# Fitting a nanobody to a GNAT acetyltransferase

A surface that mixes charged and oily groups poses an awkward problem. Covering its hydrophobic side chains is useful, but doing so also strips water from the charges beside them, which then need new partners. The site explored here, on a GNAT family N-acetyltransferase from Alicyclobacillus, is such a surface, and the binder is a nanobody. All structures and binding effects below are computed by a model, not measured.

The target sequence, possibly one domain of the protein: MSAPVRRYTLADGRLVEIRPARRTPAERRRLWELLQRESPESLYLRFFRCVRAPDERLIDSLLPLPSHASLTLVCLQDGRMVGIGSYQAVDAQTVELAALVADAEQGRGIGSLLLSELMQSAAANGYRRAVVHVLWDNRRSLRLLTKHQFRRQSSAADLWAGEAVLTAPLQTEARGCTRPSGRREPQRPLTGRYAG

The starting nanobody: QVQLVESGGGLVQAGGSLRLSCAASGRTSDIYVMGWFRQAPGKEREFVAAIYWRTGSTYYADSVKGRFTISRDNAKNTVYLQMNSLKPEDTAVYYCAAKNFRWGLRNENAYDYWGQGTQVTVSS

This is the structural model for those sequences.
Amino acid sequence: MSAPVRRYTLADGRLVEIRPARRTPAERRRLWELLQRESPESLYLRFFRCVRAPDERLIDSLLPLPSHASLTLVCLQDGRMVGIGSYQAVDAQTVELAALVADAEQGRGIGSLLLSELMQSAAANGYRRAVVHVLWDNRRSLRLLTKHQFRRQSSAADLWAGEAVLTAPLQTEARGCTRPSGRREPQRPLTGRYAG
Amino acid sequence: QVQLVESGGGLVQAGGSLRLSCAASGRTSDIYVMGWFRQAPGKEREFVAAIYWRTGSTYYADSVKGRFTISRDNAKNTVYLQMNSLKPEDTAVYYCAAKNFRWGLRNENAYDYWGQGTQVTVSS
């Protein structure tokens, strides 16, 4: 199933749109521009390697064909990509999540929105667990993941490697049969023509 | 950059076992994921298994889960694929692959380095 287009008002009043990534030249350019704006440190934390200039293989790897086994969402502000996140199935029950948010836009809830939407979509497609791999010292990502019910699945080998593996359940029944999470804003129409 | 050399393929009877090896050399500090893919005649290449190099976390295709085990030897920069309870449908050319970033475990286009492949044939 594909994820719907959703619009959010960030805490500072800015409007963003979260939608499935497209495989068009315009989307590839938006992704290229996002990667070009990222610091070398942020790229290293996302890819675990030095990325001097994004190339077509990197772009292609971040915009795979959609399927029930994968989904890529983009976050747009004023037509610019300010975040991209994906899930990809690693087995019949589990998806791996990854995301990148523009450096200038970090701390504004975009990562949380992308993560929530990806987890909801994976649950709707029948997956029961999510997994994320992060560096031990990536404090921002660790705080975000803890907030979304991720728990460390650490072993002595994980600690030795300087990486953390975190997992969370995907709760389709909780979303349909229990209290709403209360954290996701409902989709709202834009209030004026100046948003965009 | 990184060179990958597979070994261990061959002919085996159904129900038997084989162990594939893949030795990595060159800039191996750039490796974050190693994996195995396979391609049967007339079919698309498909994901078999992957291991995160640093954490040892492993992931498997549903068709091989419980029968195949991927493991690593960091000292030798080598990954292994232990294949048990082999079936004729496991017959394929098996490719070792490596990537220097963490995304796209099952996506062959995300893998930067490839071995030349080793044939596994399972007779009925």

On the target, Phe47 and Phe48 lie between Arg46 and Arg49. Strands present Val90, Glu96, His133 and Glu163, while a helix carries Arg57, Leu58, Ser61 and Leu62. Of the nanobody's three binding loops, CDR1 starts against the target's Phe48, CDR2 lies on the strands, and CDR3 reaches both strands and helix.

Each candidate is made from, and compared with, the parent sequence, meaning the best design so far.

## 1. S57R and R102N

In CDR2, Ser57 only grazes the target's His133 and Val165. In CDR3, Arg102 lies against target Phe48, hydrogen-bonds to His133 and forms a salt bridge with Glu163. Combining S57R and R102N yields a binder predicted to grip the target more firmly, and it becomes the parent sequence.

The binder's new Arg57 pairs with target Asp158, hydrogen-bonds to the Gln153 backbone and rests on Val165. Asn102 settles against target Phe47 and Phe48, its backbone bonding to Arg46 and Phe47, while binder Tyr32 picks up Glu163. These gains seem to outweigh the lost contacts, though neither edit can be credited alone.

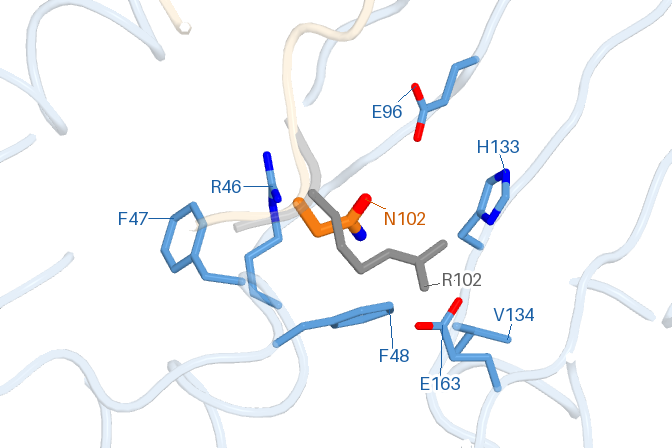
R102N near target Arg46, Phe47, Phe48, His133 and Glu163, with the old side chain gray, the new one orange and target residues blue. In every panel, a dashed line is a polar contact in that particular model; the description keeps to bonds found in a majority of the models.

## 2. Y52S, Y59F and R106Y

Tyr52 and Tyr59 of CDR2 both lean on target His133, with Tyr59 also hydrogen-bonding to it and touching Val90. Arg106 of CDR3 bonds to the target backbone at Ala89 and Val90. With Y52S, Y59F and R106Y, the model suggests, the binder may well bind less avidly, so the parent sequence stays.

Ser52 makes no lasting contact, Phe59 keeps only its packing on His133, and Tyr106 only its packing on Val90. Shedding several hydrogen bonds along the strands is a plausible cost.

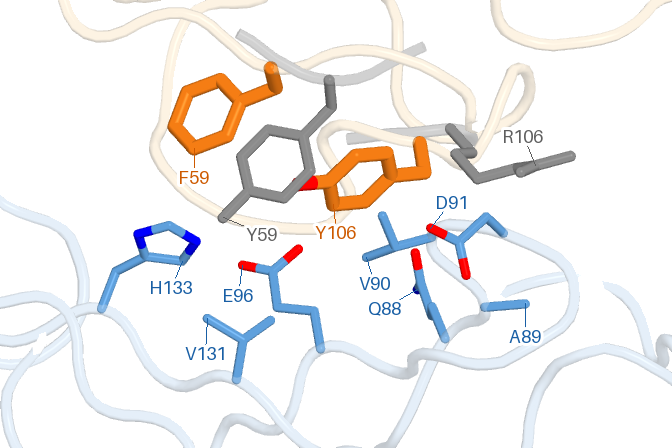
R106Y and Y59F beside target Ala89, Val90 and His133.

## 3. Y32D

Tyr32 in CDR1 sits against target Phe48 and hydrogen-bonds to Glu163. Looking at Y32D, the predicted binding verdict is unfavorable, and the edit is dropped.

Asp32 merely brushes target Phe47 and Arg49. Tyrosine probably suits this spot because it offers both a ring for the phenylalanine and a hydrogen-bond donor for the glutamate. Aspartate offers neither.

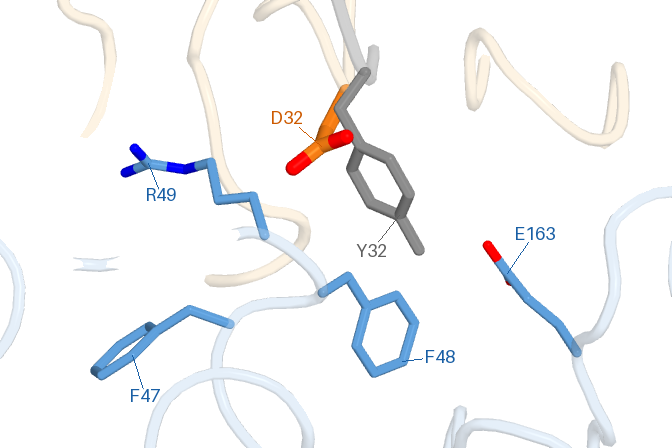
Y32D among target Phe47, Phe48, Arg49 and Glu163.

## 4. Y52F

This edit removes the hydroxyl from Tyr52, which rests on target His133. Y52F yields a binder expected to grip just as firmly as the parent sequence, which is retained.

Phe52 keeps the His133 contact, suggesting that the hydroxyl contributes little here.

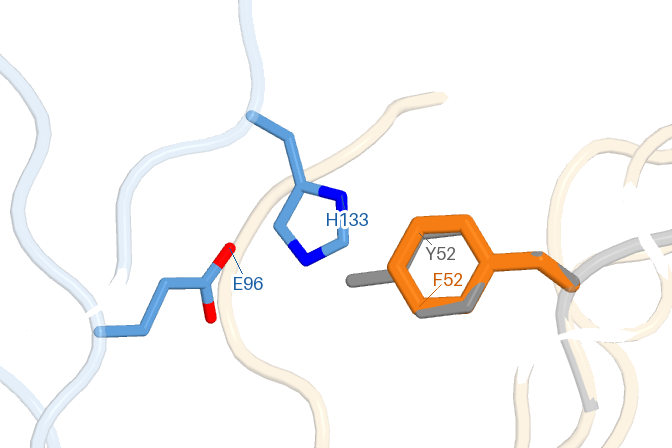
Y52F beside target Glu96 and His133.

## 5. Y52P

Proline now replaces the same tyrosine against target His133. With Y52P, the binder is predicted to bind less avidly, and the edit is left behind.

The model cannot place this candidate reliably, so there are no contacts to explain the result. Proline restricts the backbone and might distort CDR2.

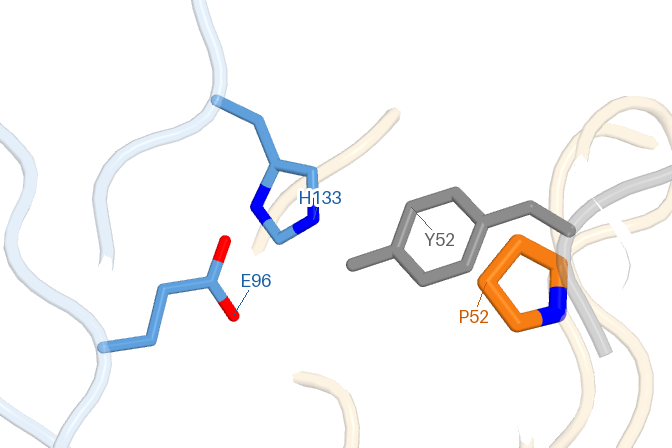
Y52P with target Glu96 and His133.

## 6. Y52W and Y111D

Tyr52 contacts target His133, while Tyr111 in CDR3 hydrogen-bonds through its backbone to the target's Arg57. Looking at Y52W with Y111D, the computed verdict is strongly unfavorable, and neither edit is kept.

No trustworthy bound arrangement emerges. Tryptophan could be too bulky, or losing Tyr111 could unsettle CDR3, but both explanations are guesses.

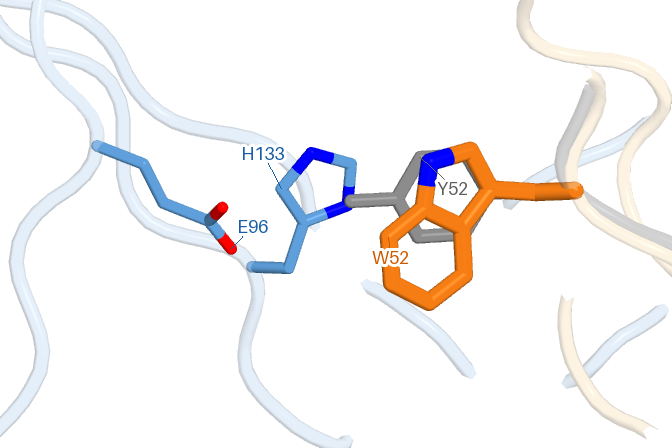
Y52W laid onto the parent sequence's pose, near target Glu96 and His133.

## 7. L105I

Leu105 in CDR3 nestles against target Val90. L105I yields a binder that, in the model, grips just as firmly, and the parent sequence stands.

Ile105 touches Val90 too, so this hydrophobic contact appears to accept either branching pattern.

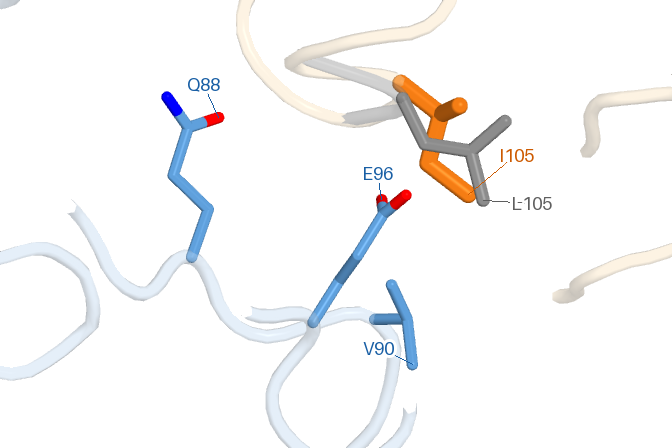
L105I near target Gln88, Val90 and Glu96.

## 8. T55F and N109S

Thr55 in CDR2 lies against target Ala157 and Asp158, and Asn109 in CDR3 skims the target's Arg57. With T55F and N109S, the binder may well bind less avidly, according to the model. Both edits are discarded.

Phe55 shifts to target Ala161 and Glu163, Ser109 has no stable partner, and binder Tyr32 loses its packing against Glu163. A large oily ring may fit poorly in this acidic corner, although its effect is not isolated.

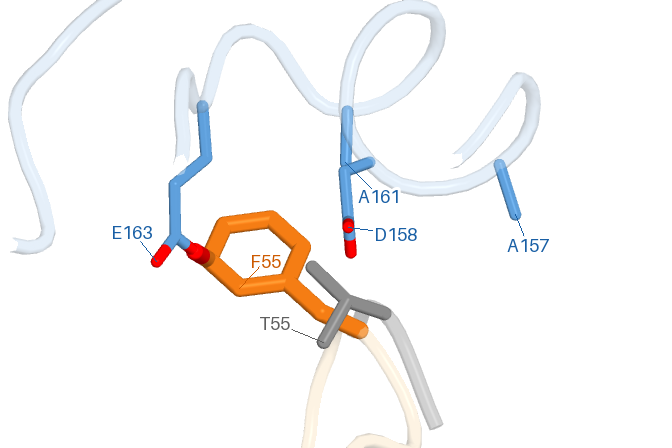
T55F among target Ala157, Asp158, Ala161 and Glu163.

## 9. Y59L, G104T and N109Y

Tyr59 spans target Val90 and His133. In CDR3, Gly104 and Asn109 make only glancing contact with the target's Gln88 and Arg57, respectively. For Y59L, G104T and N109Y together, the predicted verdict is unfavorable, so the parent sequence holds.

The modelled complex is too uncertain to show why. Leucine cannot reproduce the tyrosine's hydrogen bond to His133, but any of the three edits could be responsible.

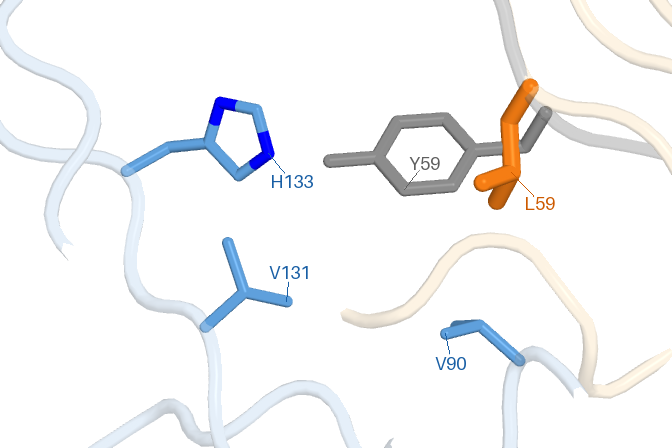
Y59L with target Val90, Val131 and His133.

## 10. N100D and F101Q

In CDR3, Asn100 hardly reaches target Arg49, whereas Phe101 is tucked among Phe47, Arg49, Leu58 and Ser61. Pairing N100D with F101Q yields a binder predicted to grip about as firmly as the parent sequence, and it is not adopted.

Asp100 forms a salt bridge with Arg49, while Gln101 trades the ring's broad packing for a hydrogen bond to Ser61. A gain and a loss may be cancelling.

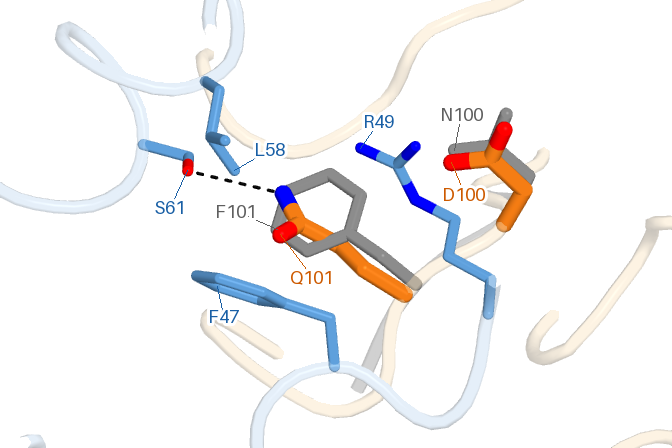
F101Q and N100D near target Phe47, Arg49, Leu58 and Ser61.

## 11. Y52R

Tyr52 still rests on target His133. With Y52R, the binder may well bind more avidly, the model predicts, and this candidate becomes the parent sequence.

Arg52 preserves the His133 packing and adds a salt bridge to target Glu96. Its long side chain apparently does the ring's job while supplying a charge that serine, phenylalanine, proline and tryptophan all lack.

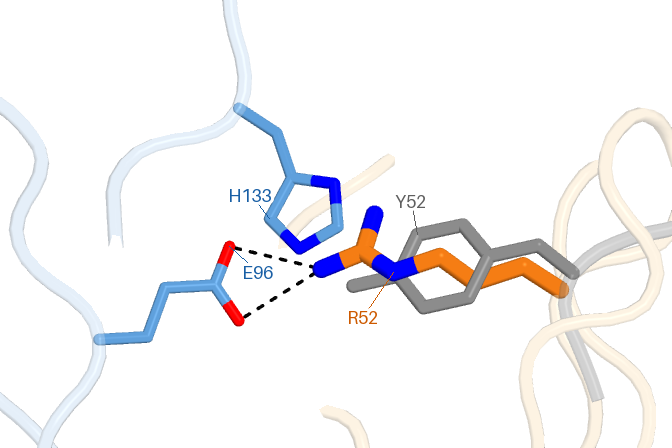
Y52R beside target Glu96 and His133.

## 12. N100T and N109D

Asn100 now hydrogen-bonds through its backbone to target Arg49, and Asn109 has no consistent contact. Looking at N100T with N109D, the computed verdict is neutral, leaving the parent sequence unchanged.

Thr100 also bonds to Arg49, and Asp109 only brushes target Leu65, so the interface seems to gain little.

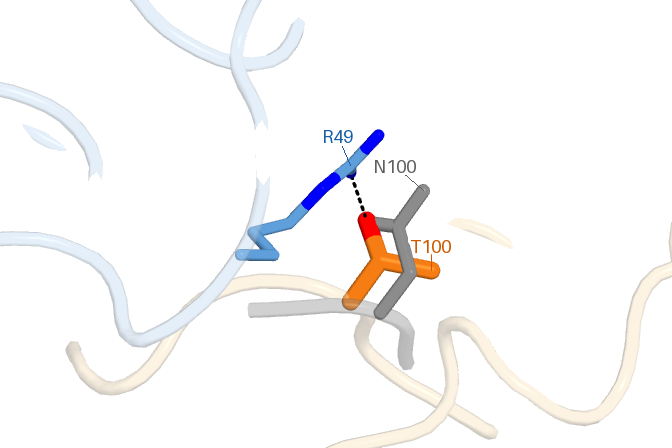
N100T next to target Arg49.

## 13. N100T, W103I and N109D

The same edits at Asn100 and Asn109 return alongside W103I. Trp103 in CDR3 covers the target strands at Ser86 to Gln88 and Glu96 to Ala98. The trio yields a binder expected to grip more firmly, and all three edits carry forward.

Ile103 contacts target Phe47, Ser61 and Leu62, Thr100 bonds to and leans on Arg49, and Asp109 grazes Ser61. Binder Asn102 regains backbone bonds to target Arg46 and Phe47. Because the other two edits are neutral as a pair, W103I appears to make the difference, at least in their company. A smaller hydrophobic side chain may let CDR3 settle more comfortably.

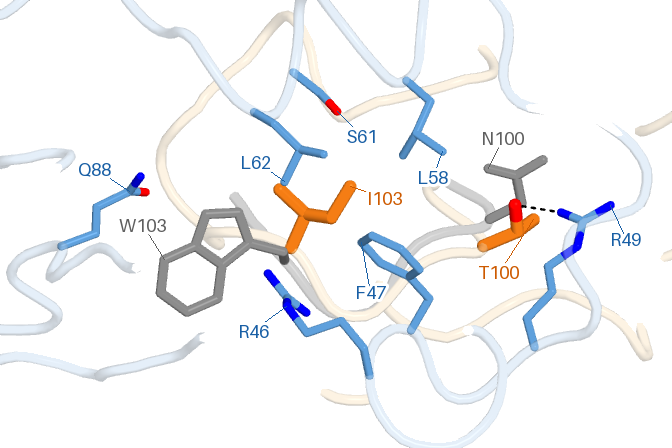
W103I and N100T with target Phe47, Arg49, Ser61, Leu62 and Gln88.

## 14. V33G and A110I

Val33 in CDR1 has no regular contact with the target, and Ala110 in CDR3 just reaches target Ser61. With V33G and A110I, the binder is predicted to bind more avidly, and both edits join the parent sequence.

Ile110 fits against target Ser61, Pro64 and Gln88, and binder Arg54 gains a salt bridge to Glu163. The isoleucine plausibly fills unused space. Gly33 still lacks a target partner, but could help indirectly by changing how the loops sit.

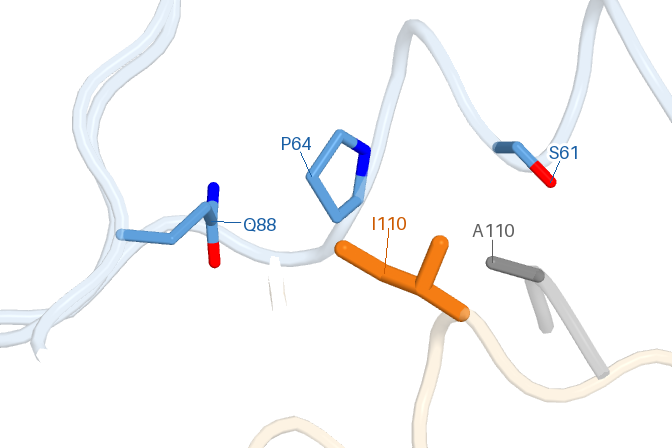
A110I among target Ser61, Pro64 and Gln88.

## 15. G104L and R106I

Gly104 lightly touches target Gln88 and Glu96, and Arg106 lies on Val90. Looking at G104L with R106I, the predicted verdict is strongly unfavorable, and the pair is rejected.

Ile106 keeps the Val90 contact. Leu104 presses on target Tyr87, Gln88 and Glu96, while binder Ile103, which has moved onto Gln88 and Glu96 in the parent sequence, loses both. Leucine may displace its neighbor and crowd a charged group, though removing the arginine could also matter.

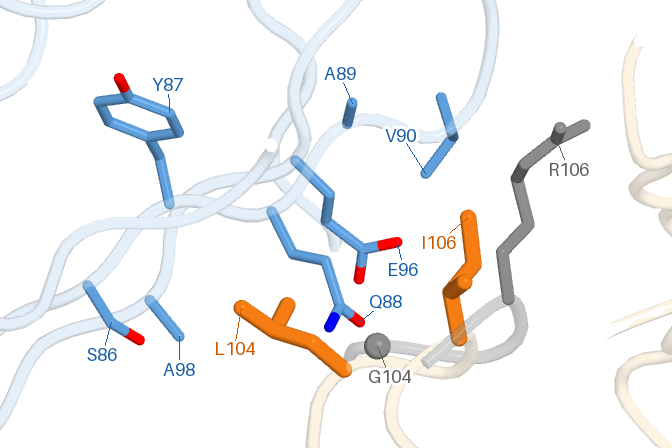
G104L and R106I near target Tyr87, Gln88, Val90 and Glu96.

## 16. L105S

In the current parent sequence, Leu105 no longer holds a steady contact with the target. L105S yields a binder computed to grip less firmly, so leucine stays.

Ser105 gains hydrogen bonds to the target backbone at Ala89 and Val90. Elsewhere, however, binder Asn102 loses a bond to Arg46, Arg106 leaves Val90, and Ile110 leaves Ser61. A hydrophobic residue here may support the shape of CDR3, consistent with the earlier tolerance of isoleucine.

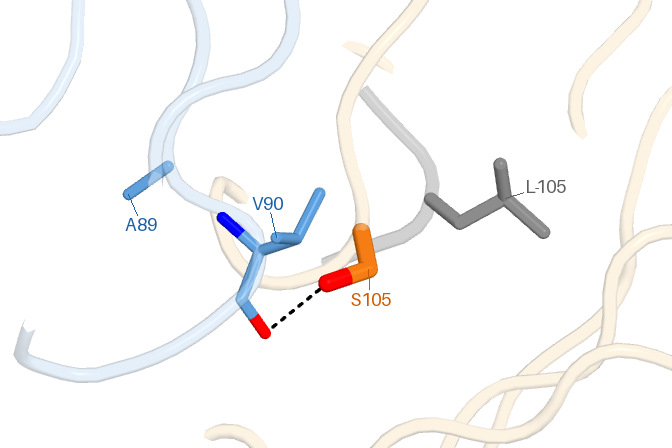
L105S beside target Ala89 and Val90.

## What this target wants

The best design is candidate 14, predicted to bind far better than the starting nanobody. It carries V33G, Y52R, S57R, N100T, R102N, W103I, N109D and A110I.

Its sequence: QVQLVESGGGLVQAGGSLRLSCAASGRTSDIYGMGWFRQAPGKEREFVAAIRWRTGRTYYADSVKGRFTISRDNAKNTVYLQMNSLKPEDTAVYYCAAKTFNIGLRNEDIYDYWGQGTQVTVSS

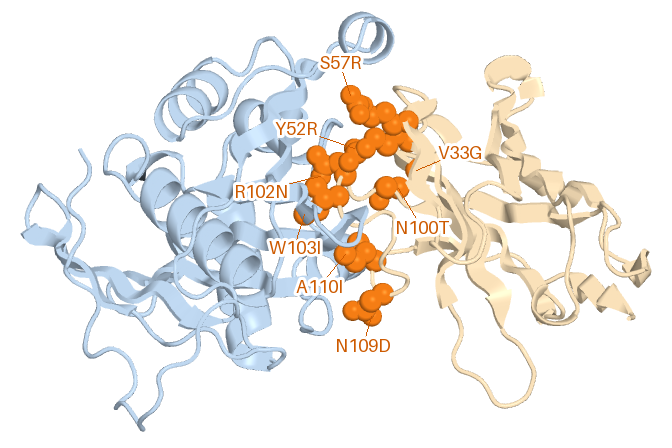
The whole final complex, with the target pale blue, the binder pale orange and side chains that differ from the start as orange spheres.

The predictions favor positive charge in CDR2, facing the target's acids: binder Arg52 pairs with Glu96, Arg54 with Glu163, and Arg57 with Asp158. The evidence is cleanest for Arg52, which is tested alone. In CDR1, they favor tyrosine at position 32, where it serves both target Phe48 and Glu163.

In CDR3, the favored design combines hydrophobic packing with a small polar anchor. Phe101 lies among target Phe47, Leu58 and Leu62, Asn102 hydrogen-bonds to target Arg46, and isoleucines at 103 and 110 both meet target Gln88. Position 105 seems best kept hydrophobic, even without a direct contact.

The predictions argue against aspartate at binder position 32, proline at 52 and serine at 105. Bulky oily residues at 55 and 104, and replacements for Tyr59, are suspect but appear only alongside other edits. The largest predicted losses come from Y52W with Y111D and from G104L with R106I. Overall, the model favors edits that match the local chemistry while preserving the useful contacts of neighboring residues.